Scientist: The target is a CBS domain-containing protein from Candidatus Woesearchaeota.

Target sequence: MHLEPEELKTIRKQLNLTQSGLAKLAGVSQSLIAKIEAKSIDPTYSKVKKIASALATQQSKGARKIGSVMTRKVIYVSPSDTIKTAIDRMKKDKISQMPVIKNGMSVGLISEAIILDAITRGKTPDCELRGIMHDAPPIVSFDAPLELATGMLKYCPLLLVVKDGQFVGVVTRTDILKGYG

Starting minibinder sequence: SLRARLEELAAQVPDPEARRQFERAARGELTPEQLRQLFAEESAPGKSLPFDFALEFIHVWQAFMRQ

Structure prediction before any mutation:
Amino acid sequence: MHLEPEELKTIRKQLNLTQSGLAKLAGVSQSLIAKIEAKSIDPTYSKVKKIASALATQQSKGARKIGSVMTRKVIYVSPSDTIKTAIDRMKKDKISQMPVIKNGMSVGLISEAIILDAITRGKTPDCELRGIMHDAPPIVSFDAPLELATGMLKYCPLLLVVKDGQFVGVVTRTDILKGYG
Amino acid sequence: SLRARLEELAAQVPDPEARRQFERAARGELTPEQLRQLFAEESAPGKSLPFDFALEFIHVWQAFMRQ
Repeated sequence: MHLEPEELKTIRKQLNLTQSGLAKLAGVSQSLIAKIEAKSIDPTYSKVKKIASALATQQSKGARKIGSVMTRKVIYVSPSDTIKTAIDRMKKDKISQMPVIKNGMSVGLISEAIILDAITRGKTPDCELRGIMHDAPPIVSFDAPLELATGMLKYCPLLLVVKDGQFVGVVTRTDILKGYG
Repeated sequence: SLRARLEELAAQVPDPEARRQFERAARGELTPEQLRQLFAEESAPGKSLPFDFALEFIHVWQAFMRQ
């Protein structure tokens, strides 16, 4: 691995590491990192190897965040939509569950199981989703560890993903399987 | 007939235990609550009841029970 001073600083910042944090991971002094980034020293091959190894390890860990496996398109319905609309949307987009969103807020969950239960109770296709939807799905951070999503998906079929206060995607059990594939 | 369609649909169910329960529904032997429970059981994780099948079965069954 070739390690240029400007690349070191860029990669370190992308990994959300301080100079001290990288130094600890690499087994070198903080002052060495600072001097390399300032172009005031040519490090030995041994030091470069330690730094490169620490960076590679951290880059591998960074690929296991929720944002790395999520479905980036949020396919949703509104509470005023009907059962028929939800069925049609699920068939068109080949999905089995969706968040219910009103005015940018997650207000419920709809799924094939929820719809089937409603229909067996006598609801018609023109019934509004607000009358049958379940509680809103859990919300997770784009930057959270993938292991958090894996644990939560044992108890719910879908997670909403937020970044900077905006919904940016969803995670399902299928998304998790693709991430490990 | 609606009963004949229900019997046709029930025959498509591959699992013998589930098929027997759908056949009972086709004979009018299940209450609405019992059918709801059957769908809940067959929609659980690890089961493979197709959603389109369930929708068609319940629509035909509801029409049949109104006769």

All structures and outcomes here are computed predictions, not experimental measurements.

What does the binder mutation Gln62Trp, in helix 4, do?

Colleague: Predicted binding is essentially unchanged, so the start remains the incumbent. A polar amide becomes a large aromatic ring, but neither design has a reliable placement on the target from which to read contacts.

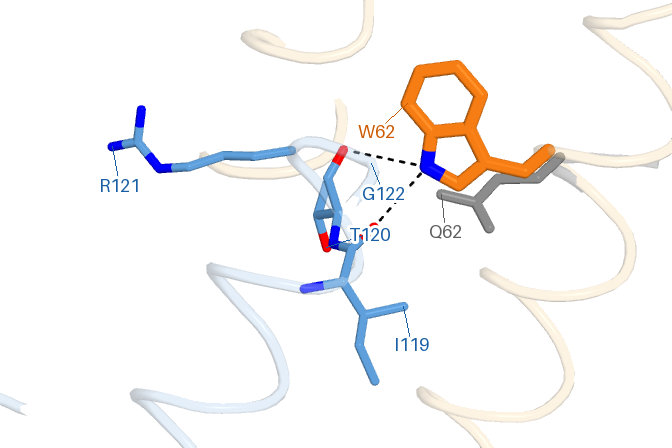
Gln62Trp near target Ile119, Thr120, Arg121 and Gly122, with the old side chain gray, the new one orange and target residues blue. Here and below, any dashes link polar atoms that lie close in one sampled model; only those that persist from model to model count as bonds in the text.

Scientist: And Leu55Gln, in the same helix?

Colleague: It ranks worse than the start. Making a hydrophobic side chain polar may remove useful packing, though neither design docks clearly enough to tell.

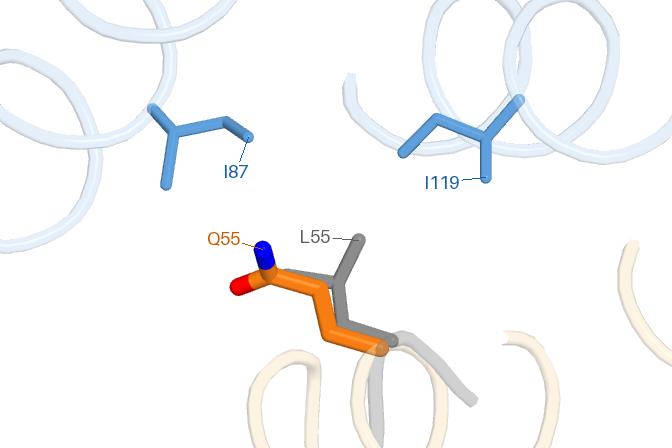
Leu55Gln with target Ile87 and Ile119.

Scientist: What about Phe51Arg, also in helix 4?

Colleague: That comes out behind in the prediction. An aromatic ring gives way to a flexible, positively charged side chain, but with both placements uncertain, contacts offer no explanation.

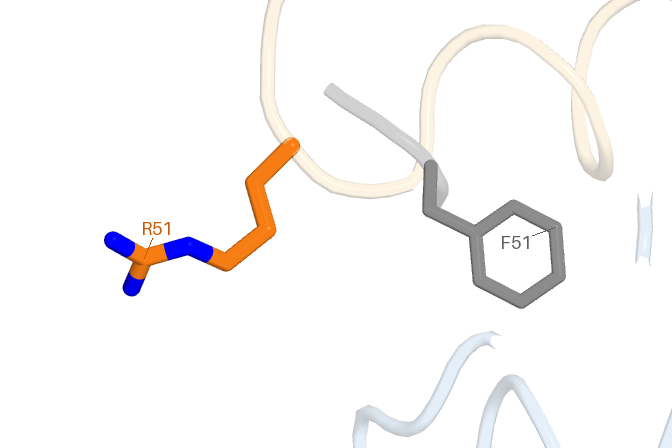
Phe51Arg, with the old binder laid onto the new pose and no target residue close enough to draw.

Scientist: How does Arg36Tyr fare, in helix 3?

Colleague: Predicted binding is reduced. Either losing the charge or adding a rigid ring could matter, but the binding mode is unresolved before and after.

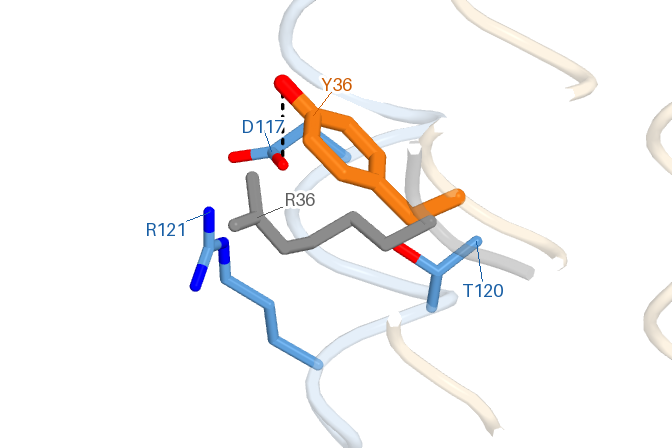
Arg36Tyr with target Asp117, Thr120 and Arg121.

Scientist: And Asp52Thr, in helix 4?

Colleague: It ranks worse, leaving the start in place. Threonine removes a negative charge that might pair with the target, although neither design is positioned reliably enough to show that.

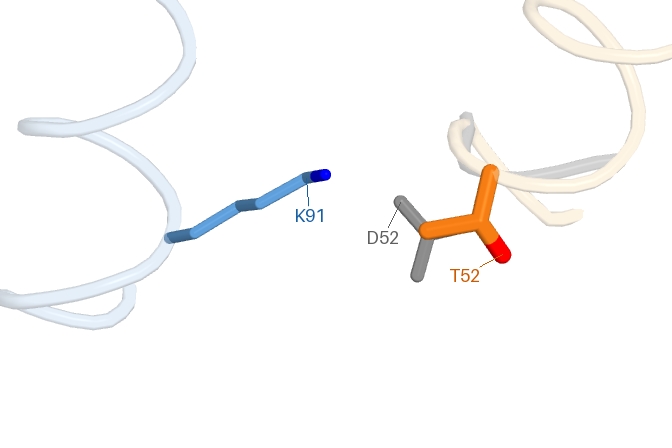
Asp52Thr with target Lys91.

Scientist: What happens with Leu35Phe, in helix 3?

Colleague: It comes out ahead in the prediction and becomes the incumbent. Where the start has no dependable placement, this design settles with Phe35 against target Thr120. The broader ring may offer more surface to the threonine's methyl group.

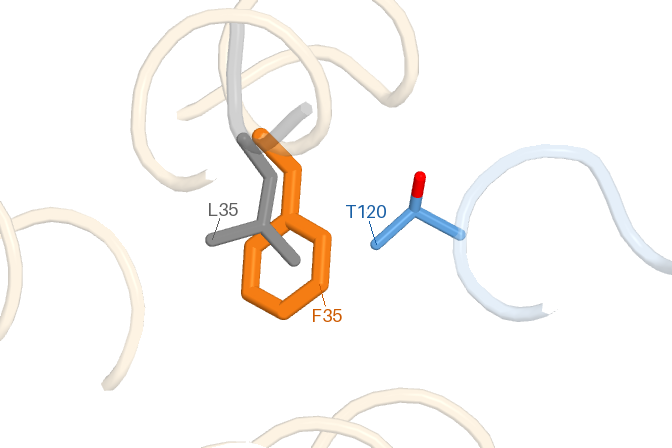
Leu35Phe with target Thr120.

Scientist: With Phe35 carried forward, what does Phe51His do?

Colleague: It is expected to reduce affinity sharply. In the incumbent, Phe51 nestles among target Ile87, Met90, Glu112, Ile115 and Leu116, a mostly hydrophobic patch. With histidine, the docking becomes uncertain, probably because a smaller, more polar ring suits that patch poorly.

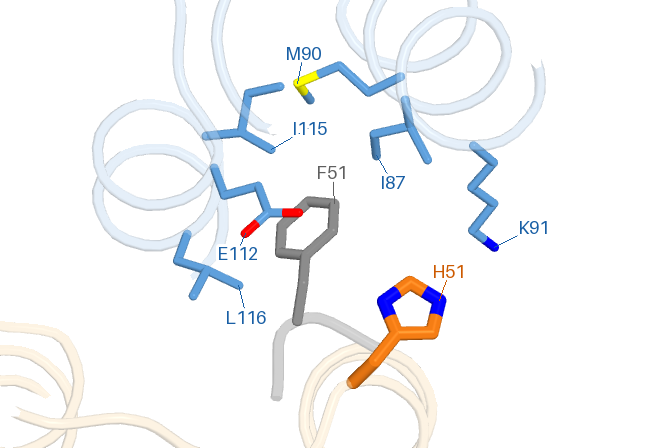
Phe51His, laid onto the earlier design's pose, with target Ile87, Met90, Lys91, Glu112, Ile115 and Leu116.

Scientist: And reversing a charge with Arg36Glu?

Colleague: That ranks far worse. Binder Arg36 lies against target Thr120 and Arg121, close to the latter's positive charge. Glutamate might look complementary, yet the design loses its defined placement. Arginine's reach and packing may count for more than the repulsion.

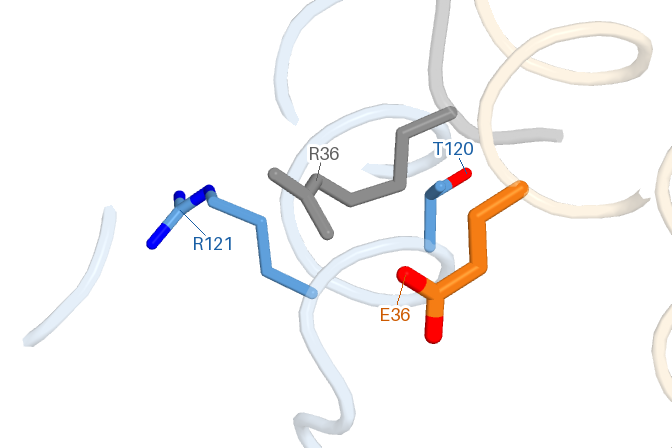
Arg36Glu with target Thr120 and Arg121.

Scientist: What about Lys47Gly, in the loop before helix 4?

Colleague: It is predicted to destabilize the complex. Lys47 has no persistent contact with the target, yet with glycine the binder's position becomes uncertain. The effect may be indirect, through a more flexible loop.

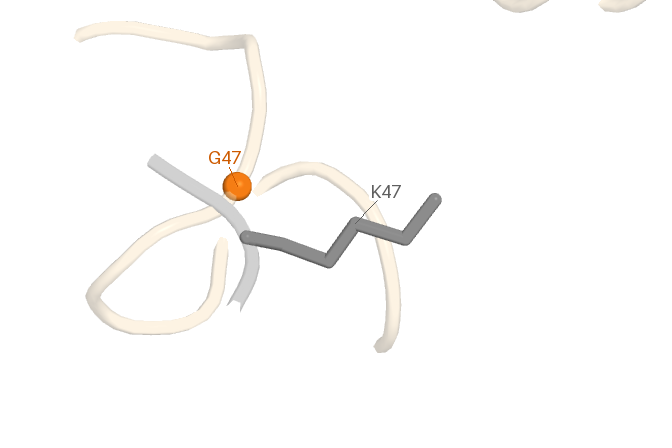
Lys47Gly, with no target residue close enough to draw.

Scientist: How does Phe39Val, in helix 3, compare?

Colleague: Predicted binding is greatly improved, making this the incumbent. Phe39 rests on target Thr120, whereas Val39 meets both Thr120 and Leu116. A compact hydrophobic side chain may let the binder's helix sit more snugly against the target's.

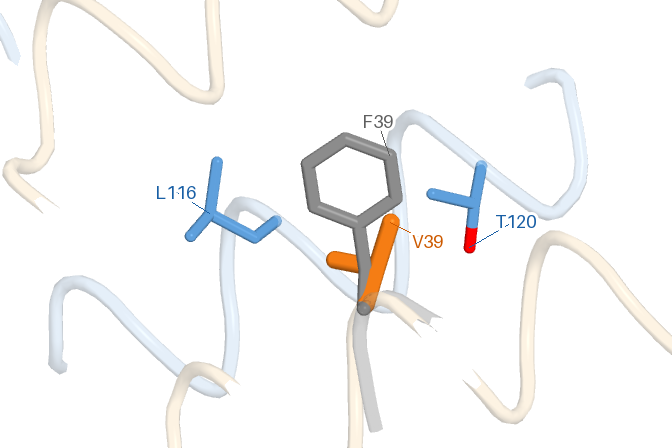
Phe39Val with target Leu116 and Thr120.

Scientist: Keeping Phe35 and Val39, what does Phe51Asn give?

Colleague: It comes out far behind in the prediction. Phe51 still covers the patch around target Ile87, Ile115 and Leu116, while the asparagine design finds no reliable seat. As with histidine, the likely cost is lost hydrophobic surface.

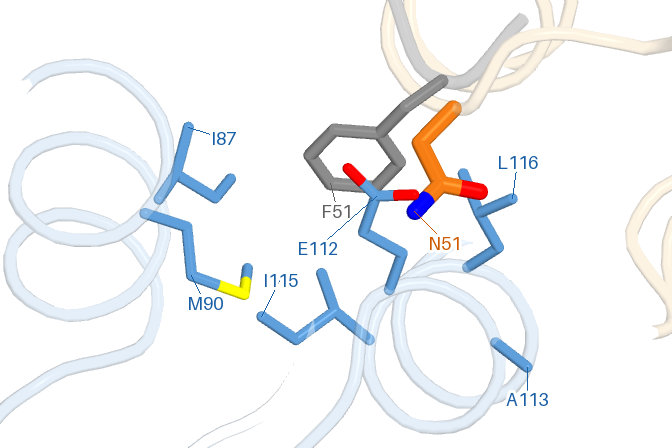
Phe51Asn, laid onto the earlier design's pose, with target Ile87, Met90, Glu112, Ala113, Ile115 and Leu116.

Scientist: And Ala54Leu, in helix 4?

Colleague: It is expected to enhance affinity, and it joins the incumbent. Both side chains touch target Leu116, but leucine plausibly fills the space better. The design comes out ahead even though binder Phe51 loses contact with target Met90, and binder Leu55 with target Ile87.

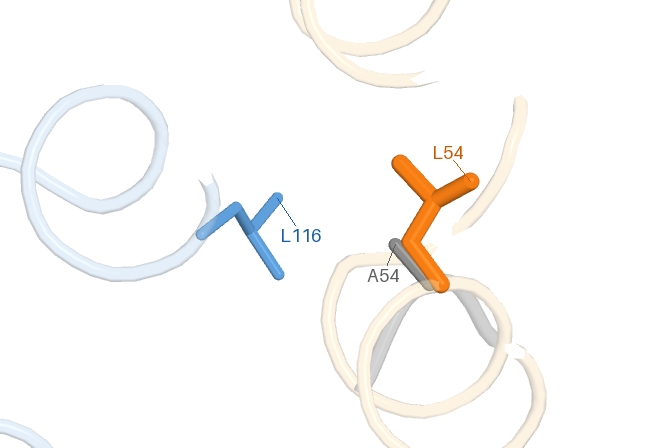
Ala54Leu with target Leu116.

Scientist: On that background, what does Arg36Ser do?

Colleague: It ranks far worse. Arginine lies along target Thr120 and Arg121, but serine only grazes Thr120. Binder Val39 and Ile58 also lose that threonine, while binder Phe35 gains contact with it and Gln62 hydrogen-bonds to its backbone. Those gains apparently cannot replace the lost packing.

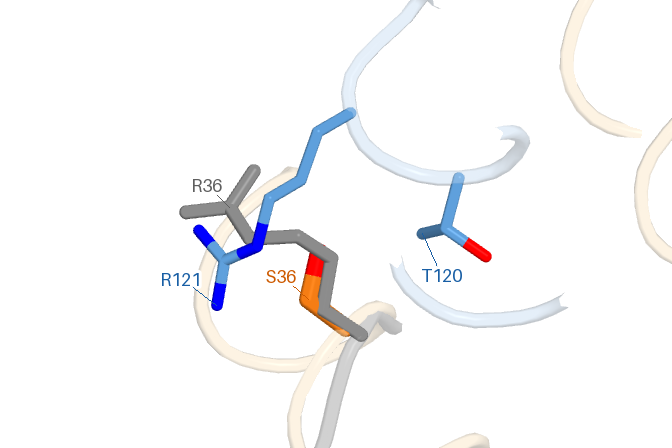
Arg36Ser with target Thr120 and Arg121.

Scientist: What about a hydrophobic side chain there, Arg36Leu?

Colleague: Predicted binding is greatly reduced. Leucine keeps target Thr120 and Arg121 and adds Asp117. Binder Val39 shifts from target Thr120 to Leu116, while binder Phe35 meets Thr120 and Gln62 hydrogen-bonds to its backbone. Contact alone seems insufficient, perhaps because leucine has no polar tip for these charged neighbors.

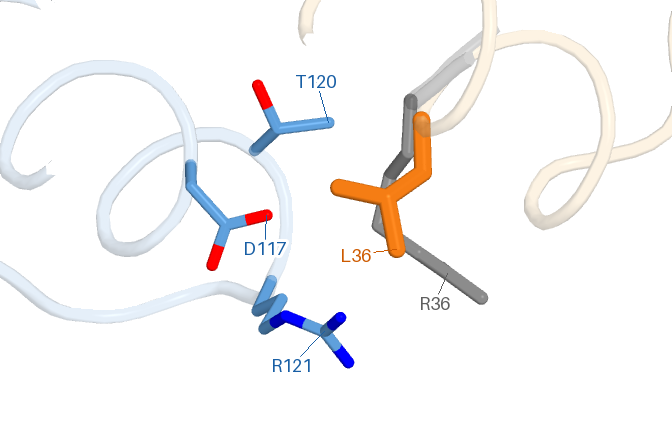
Arg36Leu with target Asp117, Thr120 and Arg121.

Scientist: And Arg36Asp?

Colleague: It is predicted to destabilize the complex strongly. Arginine's contacts with target Thr120 and Arg121 give way to an uncertain binding mode. As with glutamate, a shorter, acidic side chain appears unsuitable despite the target arginine nearby.

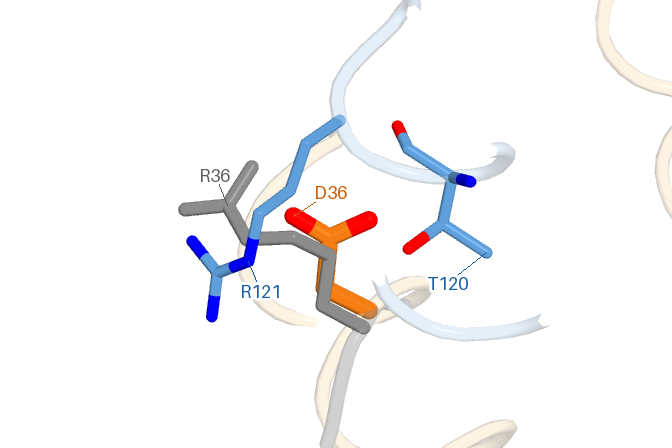
Arg36Asp with target Thr120 and Arg121.

Scientist: How does Arg36Gln fare?

Colleague: It ranks worse, so Arg36 stays. Glutamine preserves the contacts with target Thr120 and Arg121 and adds a hydrogen bond to Arg121. Being fairly long and polar may explain why it costs less than serine, leucine or aspartate, but the contacts do not explain arginine's advantage over it.

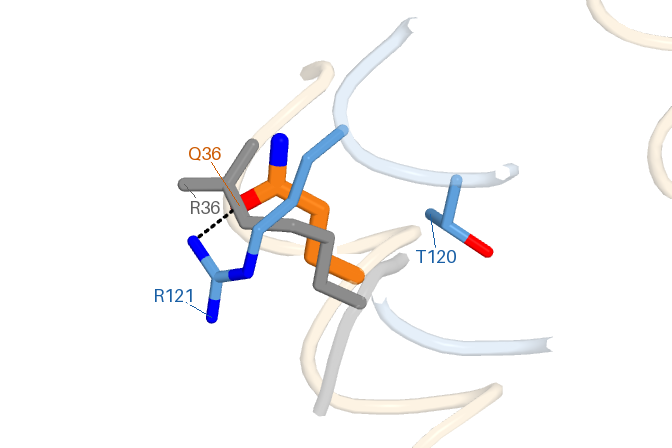
Arg36Gln with target Thr120 and Arg121.

Scientist: What does Phe64Leu do, near the end of helix 4?

Colleague: It ranks about level with the incumbent and is not kept. Neither side chain makes lasting contact with the target, which fits the lack of effect.

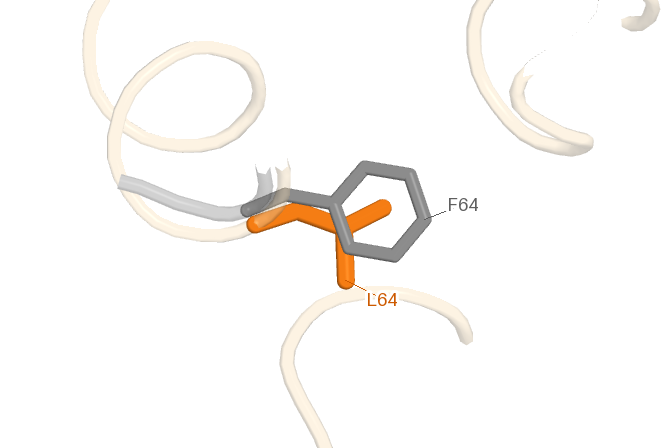
Phe64Leu, with no target residue close enough to draw.

Scientist: And Pro45Asn, in the loop?

Colleague: Predicted binding is about the same, and the incumbent stands. Proline just brushes target Arg173, while asparagine rests against it more fully, with no evident benefit.

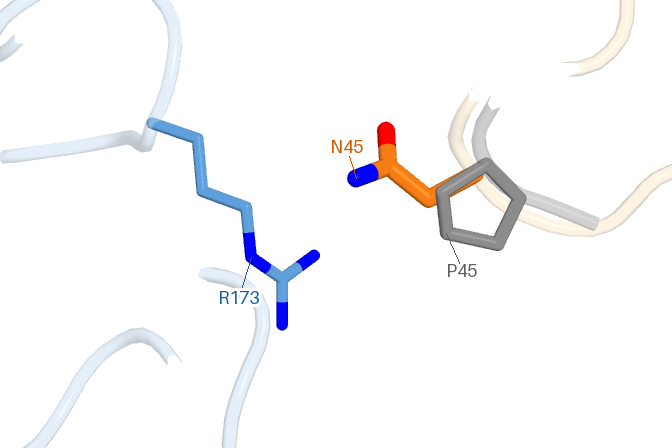
Pro45Asn with target Arg173.

Scientist: Which design ranks best overall?

Colleague: The one carrying Leu35Phe, Phe39Val and Ala54Leu. It comes out far ahead of the start in the prediction, with a confidently modelled interface.

Final sequence: SLRARLEELAAQVPDPEARRQFERAARGELTPEQFRQLVAEESAPGKSLPFDFLLEFIHVWQAFMRQ

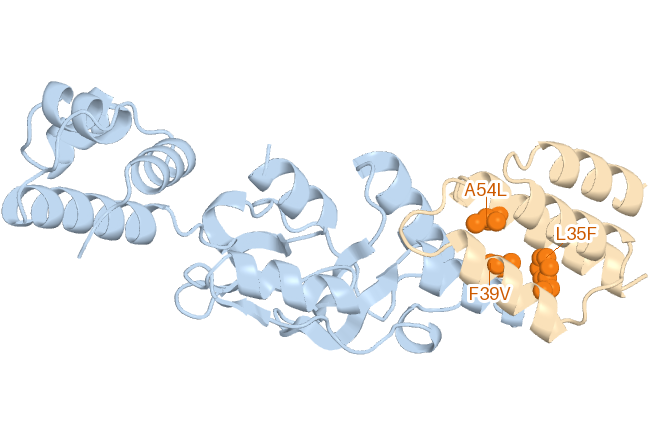
The whole final complex, with the target pale blue, the binder pale orange and side chains that differ from the start as orange spheres.

Scientist: So what does this target want from a binder?

Colleague: The predictions favor hydrophobic coverage of the target's helical surface around Leu116, Ile119 and Thr120. Binder helix 4 supplies most of it. Phe51 sits against target Ile87, Glu112, Ile115 and Leu116, and its nonpolar ring outranks arginine, histidine and asparagine. Binder Leu54, preferred over alanine, covers target Leu116. Binder Leu55 and Ile58 both meet target Leu116 and Ile119, with Ile58 also reaching Thr120.

In binder helix 3, compact Val39 is favored over phenylalanine against target Thr120, and Ser43 rests on target Ala113. Binder Phe35 is favored over leucine, although it is not a steady contact in the final model. Long, positively charged Arg36 outranks every replacement tried, even beside target Arg121.

Polar contacts complete the modelled interface. Binder Asp52 forms a salt bridge with target Lys91, and binder Gln62 hydrogen-bonds to the backbone of target Ile119, though no design establishes that bond's value.

The predictions disfavor polar replacements at binder positions 51 and 55, threonine in place of Asp52, glycine at 47, and short, acidic or purely hydrophobic side chains at 36.